The target was a TransThyretin-Related family domain from Caenorhabditis elegans.

Target sequence: MHFFLRLVFLIYGLQALTKFRFTGEFKCKHKFLRSHVVVYEDDEVFDNVISKHHYVFHTNAPHMYLVEAEDTNDGLPKFLDSYFELYMIIVHDCTDNGKYKLLTVDLGSYYIKDGQYDETRNIDLNNAGEWTNEVIGTKAMVMSKIFIFNV

Starting minibinder sequence: MRLNRKQTIETLQKMSDDELEQVADIAMTQFRANGIGPGDILSEDELAEYIRYAVALVLIIEAKKKQQ

Co-folded model of the target and the binder:
């Protein structure tokens, strides 16, 4: 009986909730900045949103941001997959004409753990990324994996 | 650093009127971004998380301003 209970605890101990806190400054020459941020986990076929919310920032300088994310590995992370590959999508109006650009920022790989990563990243938004028709400030801003177009 | 409920309340009690307005503006912006309208009902826990987040962001903004 107690060996079975120890095995159950080992299985639960292998399922980890990995938390992320990304913060820093969006560098932008404009006094007023609008941005919309989502964090994804990169998968081979279908990326998943792992940010807790869609995050929208209407800021005067300093253009600080805070994004919180979390993910749970479904399997046995020690044996099958020991890391997350993350990226951030930023739709913003830090452009010469005030129209929106979409910037993809590689956040790198993170070892799966039961705990939290705290990351500070200052990101230069000035005219960064590609022109987009995405709408800032609504849940309808859904950014799927664009693997076909950016591999 | 993640604020707990007690730390969030204590911070709110110390904030100026301008800081409290900023907390409200951040929270309302996140509500709209996440499809939460004026007629929607948030649980106490959901509301507390949005307020904790907004307070944390205001503290980050104010800390940055002091460095400049």
């Amino acid at each position: 009986m107690h060996f079975f209970l120890r095995l159950v605890f080992l299985i639960y101990g292998l399922q980890a909730l990995t938390k992320f806190r990304f913060t820093g400054e969006f560098k932008c020459k404009h006094k007023f900045l609008r941005s919309h941020v989502v964090v994804y986990e990169d998968d081979e076929v279908f990326d998943n949103v792992i940010s807790k919310h869609h995050y929208v920032f209407h800021t005067n300088a300093p253009h600080m941001y805070l994004v919180e994310a979390e993910d749970t590995n479904d399997g046995l992370p020690k044996f099958l997959d020991s890391y997350f590959e993350l990226y951030m999508i930023i739709v913003h109006d830090c452009t010469d004409n005030g129209k929106y650009k979409l910037l993809t920022v590689d956040l790198g790989s993170y070892y799966i753990k039961d705990g939290q990563y705290d990351e500070t990243r200052n990101i230069d938004l000035n005219n960064a990324g590609e022109w987009t028709n995405e709408v800032i400030g609504t849940k309808a801003m859904v950014m799927s994996k664009i693997f076909i177009f950016n591999v | 650093m993640r604020l707990n409920r007690k730390q969030t309340i204590e911070t709110l009690q110390k904030m100026s009127d301008d800081e409290l307005e900023q907390v409200a503006d951040i929270a309302m912006t996140q509500f709209r971004a996440n499809g939460i309208g004026p007629g929607d009902i948030l649980s106490e826990d959901e509301l507390a998380e949005y307020i904790r987040y907004a307070v944390a962001l205001v503290l980050i903004i104010e800390a940055k301003k002091k460095q400049q």

All structures and binding effects described here were computed, and none were measured.

The first design made the mutation Y53F in helix 3 of the starting binder, which served as the template. Y53 had packed against target Y55 and L66 and hydrogen-bonded to the L66 backbone. My read of the prediction was that affinity probably did not change, and the template stayed. F53 lost the hydrogen bond but kept the packing and also reached target F57, so the added nonpolar contact may have offset the missing hydroxyl.

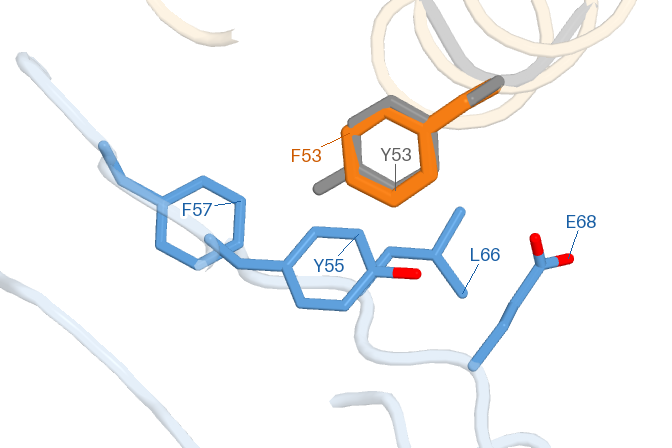
Binder Y53F beside target Y55, F57, L66 and E68, with the old side chain in gray, the new one in orange and target residues in blue. These views use one predicted model apiece and draw its polar contacts as dashes; the text goes by what most predictions agree on, which may be fewer bonds.

In helix 2, A33G was tried on a residue that rested against target V56 and G137 and shared a backbone hydrogen bond with target K139. Following this mutation, the binder was predicted to bind far less tightly. No reliable bound structure emerged. Glycine removes alanine's methyl group and tends to destabilize helices, and either effect could have undermined this contact.

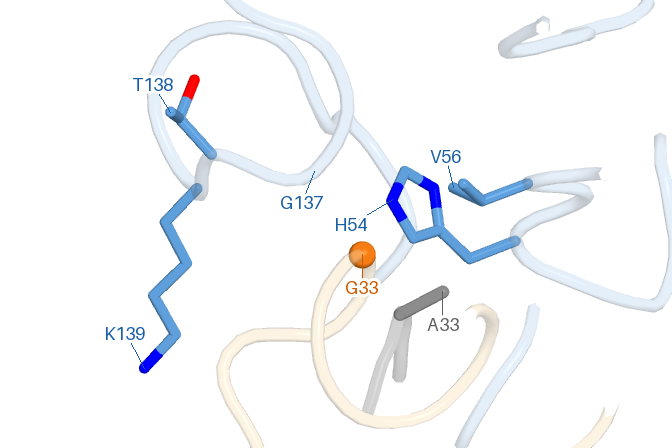
Binder A33G with target H54, V56, G137, T138 and K139.

Q30V, also in helix 2, replaced a glutamine that hydrogen-bonded to the backbone of target V56. Relative to the template, it greatly weakened the predicted association. The binder could not be placed with confidence. Valine has no polar side-chain group, so it probably left the edge of that target strand without a partner.

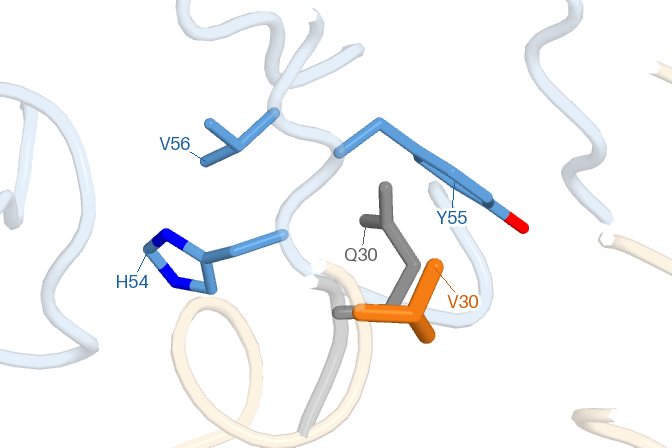
Binder Q30V laid onto the earlier design's pose, near target H54, Y55 and V56.

The next design, Y53H, returned to the tyrosine that lay against target Y55 and L66 and bonded to the L66 backbone. Here the prediction read as a large gain in affinity, and this design became the template. H53 made the same contacts as tyrosine, so they alone did not explain the gain. Possibly the smaller ring allowed packing and hydrogen bonding with a more comfortable geometry.

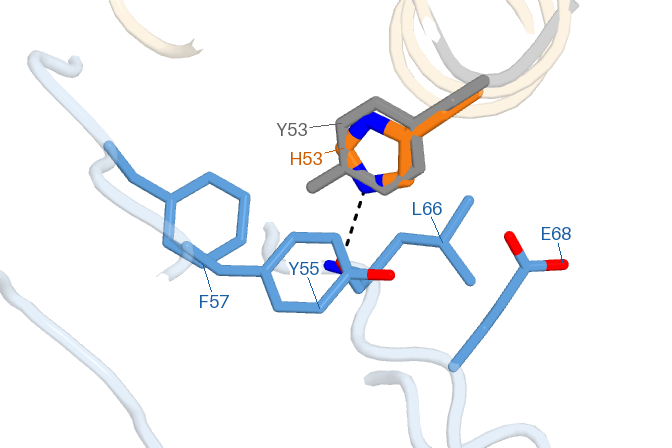
Binder Y53H among target Y55, F57, L66 and E68.

M1F altered the binder's N-terminal loop, where methionine only grazed target R21 and D118. After this mutation, the binder was expected to hold the target about as tightly as the template, so it was not kept. F1 packed against target R21 and hydrogen-bonded to it through its own backbone. Binder R2 also gained a salt bridge with target D118 and no longer sat near the like charge of target K52. These changes looked favorable, but contacts made by a potentially mobile chain end may be worth little.

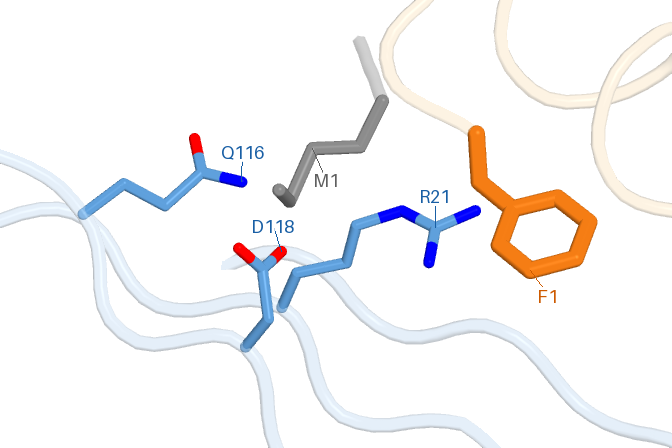
Binder M1F with target R21, Q116 and D118.

Q30N shortened the helix 2 side chain that bonded to the backbone of target V56. Compared with the template, it left the modelled association essentially unchanged and was not adopted. N30 preserved the hydrogen bond. Taken with the valine result, this suggested that the amide group mattered more than the exact length of the side chain.

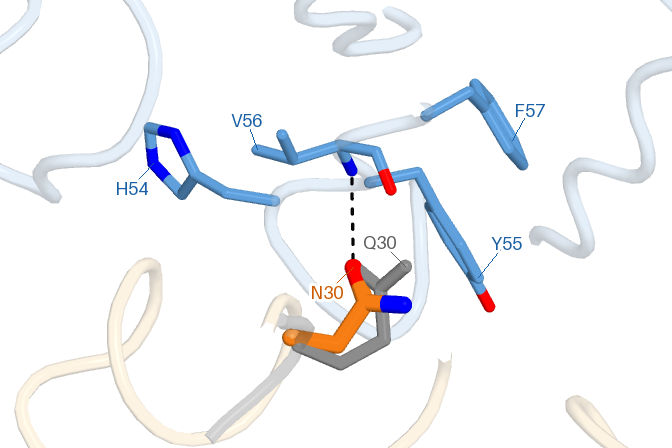
Binder Q30N alongside target H54, Y55, V56 and F57.

A33M put a long, flexible side chain where alanine met target V56 and G137 and the K139 backbone. The computed verdict was a probable loss in affinity. M33 packed against target H36, H54, V56, G137 and K139, but the backbone hydrogen bond disappeared, and binder N34 stopped packing on target H54. The extra bulk seemed to disturb a close fit, so touching more of the target brought no benefit.

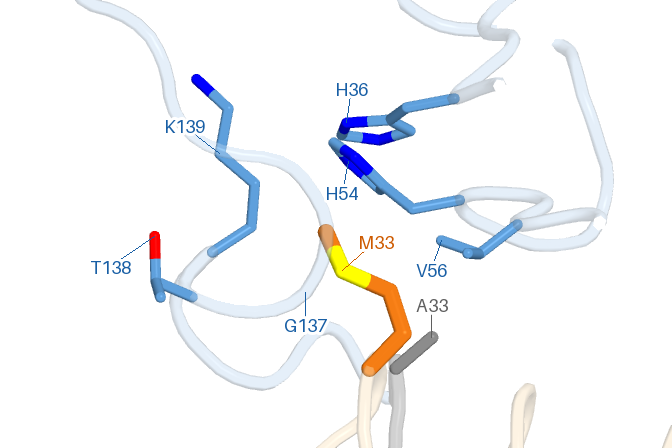
Binder A33M with target H36, H54, V56, G137, T138 and K139.

In helix 3, A56R replaced an alanine that made only glancing contact with target L66. With this mutation, the binder was predicted to bind much less tightly. The modelling gave no dependable complex. Target R21 lay near this position, so repulsion between the arginines was a plausible cause, perhaps compounded by crowding.

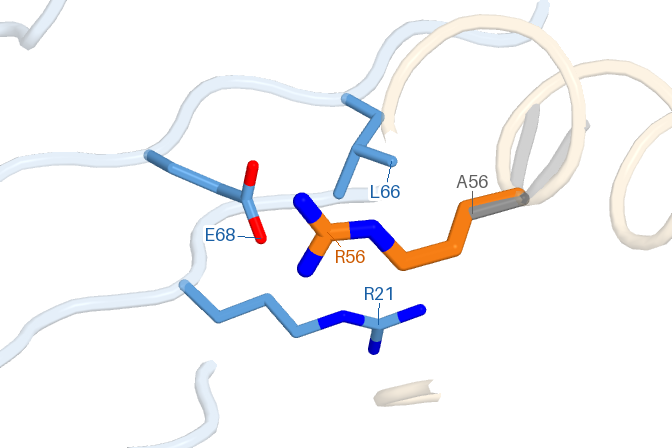
Binder A56R laid onto the earlier design's pose, near target R21, L66 and E68.

N34I changed a helix 2 asparagine that packed on target H53 and H54 and hydrogen-bonded to the H54 backbone. Relative to the template, it sharply weakened the computed association. The binding pose became uncertain. As at binder position 30, a branched hydrocarbon had replaced an amide, and its inability to pair with the target's backbone was the likely problem.

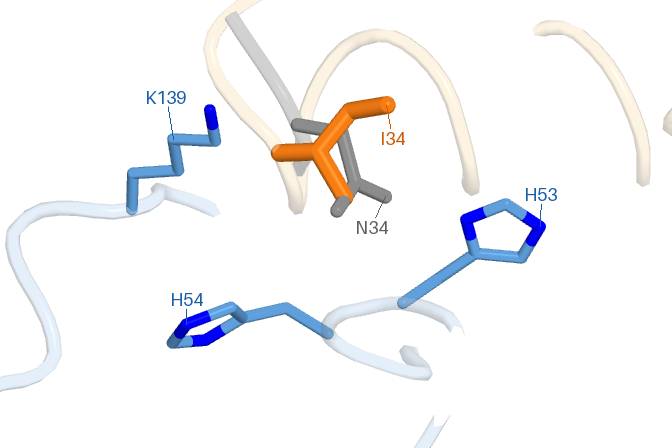
Binder N34I laid onto the earlier design's pose, near target H53, H54 and K139.

S16T added a methyl group to a binder loop residue that had no persistent contact with the target. I read the prediction as no real difference in affinity, and the template was retained. T16 also stayed clear of the target, and its hydroxyl could presumably fill any local role that serine had played.

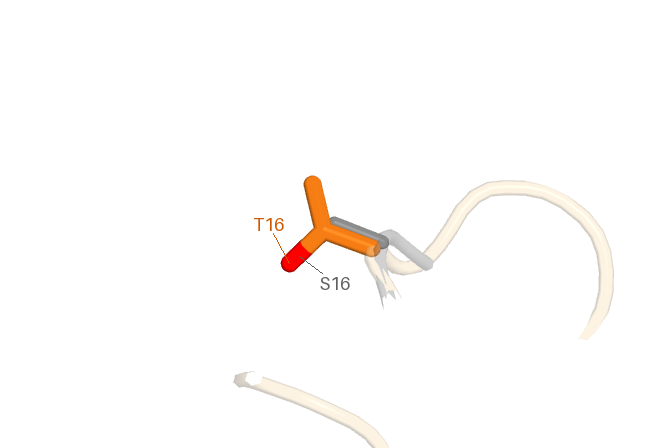
Binder S16T, with no target residue close enough to be drawn.

A33D introduced a negative charge in place of the helix 2 alanine that touched target V56 and G137 and bonded to the K139 backbone. Following this mutation, the binder was expected to bind less tightly. D33 still packed on V56 and G137, but its backbone hydrogen bond shifted to target T138. The carboxylate found no salt bridge and may have been costly to shield from water. With glycine, methionine and aspartate all faring worse, the site appeared to suit a small, nonpolar side chain that favors a helix.

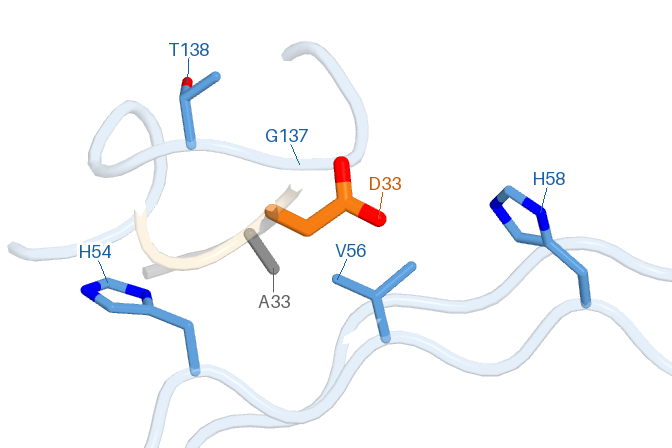
Binder D33 in place of A33, with target H54, V56, H58, G137 and T138.

F31M exchanged a helix 2 phenylalanine that made no lasting contact with the target. Against the template, it did not appreciably alter the predicted association and was set aside. M31 likewise stayed out of the interface. Methionine probably provided enough hydrophobic bulk to stand in for the ring within the binder.

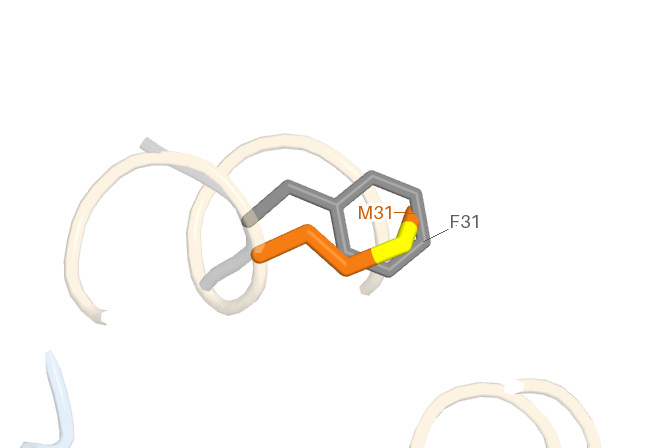
Binder F31M, which has no target residue near enough to show.

T29R lengthened and charged a helix 2 residue that packed against target V56 and H58. The prediction pointed to a loss in affinity. R29 kept that packing and added a hydrogen bond to H58, while binder Q30 gained contact with target Y55. The contacts did not account for the loss, although immobilizing a long, charged side chain may have cost more than the new bond returned.

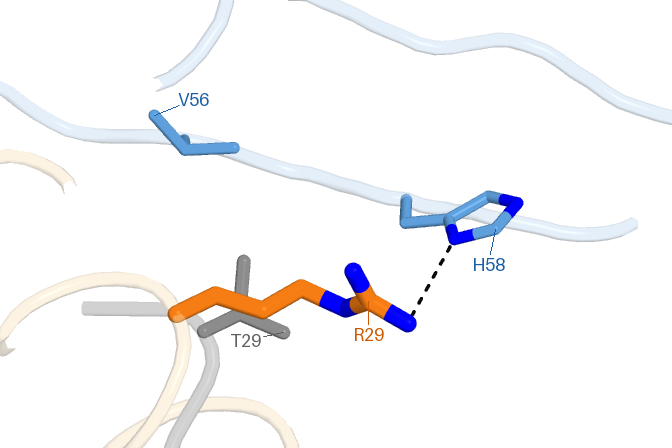
Binder T29R next to target V56 and H58.

H53L replaced the template's helix 3 histidine, which packed on target Y55 and L66 and bonded to the L66 backbone. After this mutation, the binder was modelled as binding far less tightly. L53 kept the packing but lost the hydrogen bond. Binder I60 also lost contact with target L66, and binder E49 came near the like charge of target E68. Phenylalanine had lacked the same bond yet matched tyrosine, so the bond was unlikely to be the whole explanation. A flat ring seemed to matter too, and leucine offered neither feature.

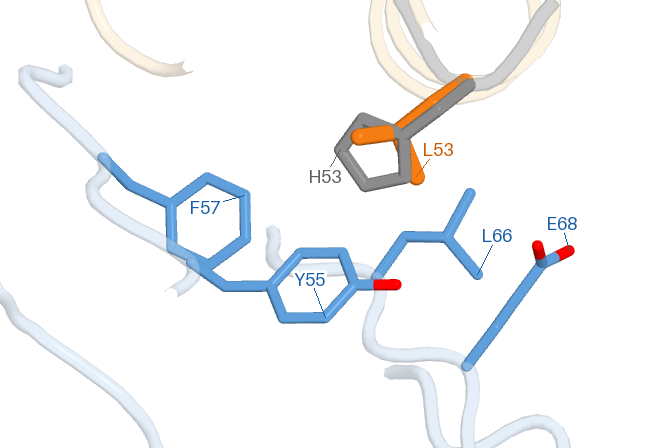
Binder H53L among target Y55, F57, L66 and E68.

Farther along helix 3, I61L moved the branch point of a side chain that packed against target M64. Relative to the template, it greatly weakened the expected association. No trustworthy pose was found, leaving no new contacts to inspect. Because leucine and isoleucine are alike in size and hydrophobicity, the position probably depended on shape, either against M64 or within the binder's own fold.

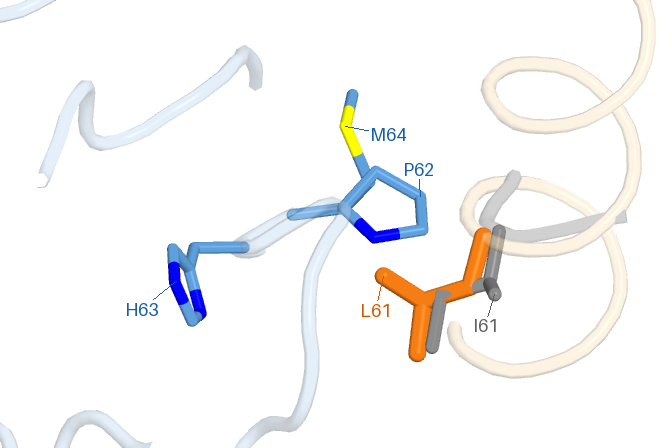
Binder I61L laid onto the earlier design's pose, near target P62, H63 and M64.

Q30V was then tried on the template carrying H53, again replacing the glutamine that bonded to the backbone of target V56. My read of this prediction was a large loss in affinity. As before, the complex could not be modelled confidently. The histidine in helix 3 evidently did not make up for removing the amide from helix 2.

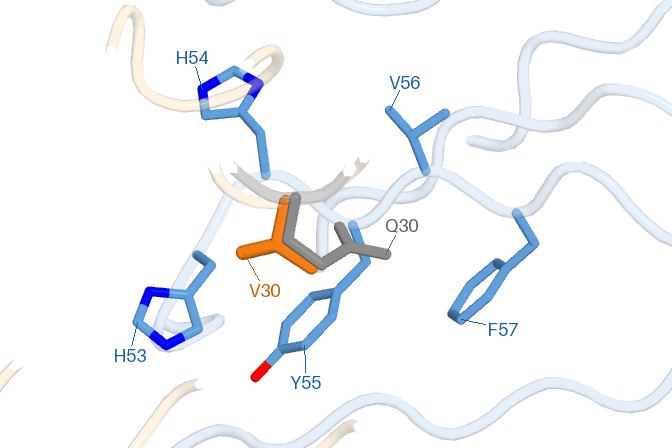
Binder Q30V laid onto the earlier design's pose, near target H53, H54, Y55, V56 and F57.

A56E placed a carboxylate at the helix 3 position where alanine just brushed target L66. Following this mutation, the binder was predicted to bind more tightly, and the design became the template. E56 formed a salt bridge with target R21, which apparently outweighed sitting near the like charge of target E68. Arginine had fared far worse here, consistent with R21 setting a preference for negative charge.

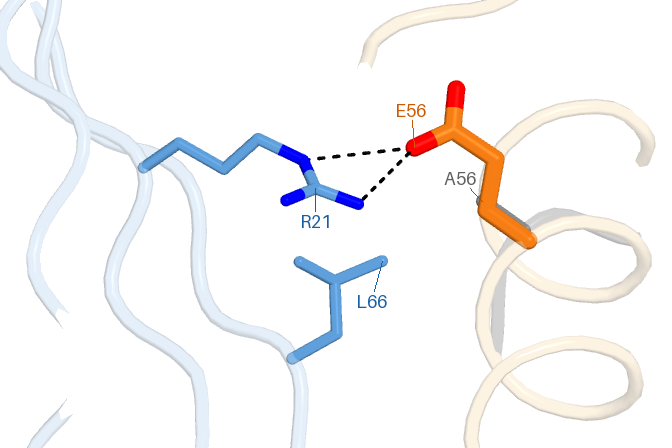
Binder A56E with target R21 and L66.

That design, carrying Y53H and A56E, was the best overall. It had a confidently modelled interface and was predicted to bind far better than the starting binder.

Final minibinder sequence: MRLNRKQTIETLQKMSDDELEQVADIAMTQFRANGIGPGDILSEDELAEYIRHAVELVLIIEAKKKQQ

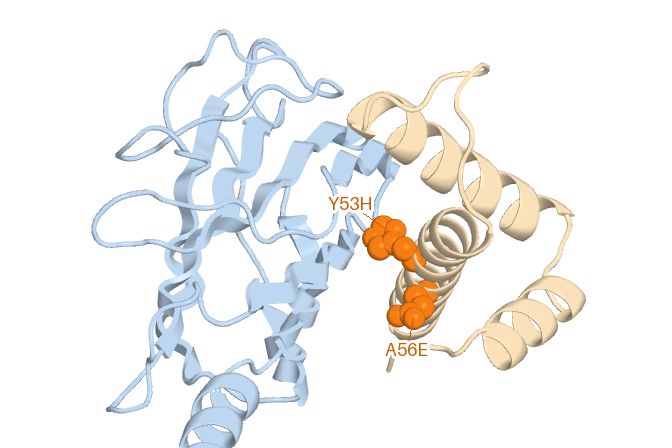
The final complex, with the target in pale blue, the binder in pale orange and the side chains that differ from the start as orange spheres.

Taken together, the predictions favored a binder that met the target's backbone with polar groups and its side chains with closely fitting shapes. In helix 2, they favored glutamine or asparagine at position 30 and asparagine at 34, bonding to the backbones of target V56 and H54. Alanine suited position 33 against target V56 and G137, and threonine was preferred to arginine at 29.

In helix 3, the predictions favored histidine at 53, offering both a ring and a hydrogen bond at target Y55 and L66. They also favored glutamate at 56, facing target R21, and isoleucine at 61, against target M64. Binder L57 and I60 extended the nonpolar packing around target M64, while binder E49, R52 and K64 formed salt bridges with target K52, E68 and E25, respectively, though none of these binder residues was tested by mutation.

The predictions disfavored branched hydrocarbons at binder positions 30 and 34, glycine, bulk or negative charge at 33, arginine at 56, and leucine at 53 or 61. The mutations tried at 1, 16 and 31 made little difference, and added contacts alone were no guarantee of tighter predicted binding.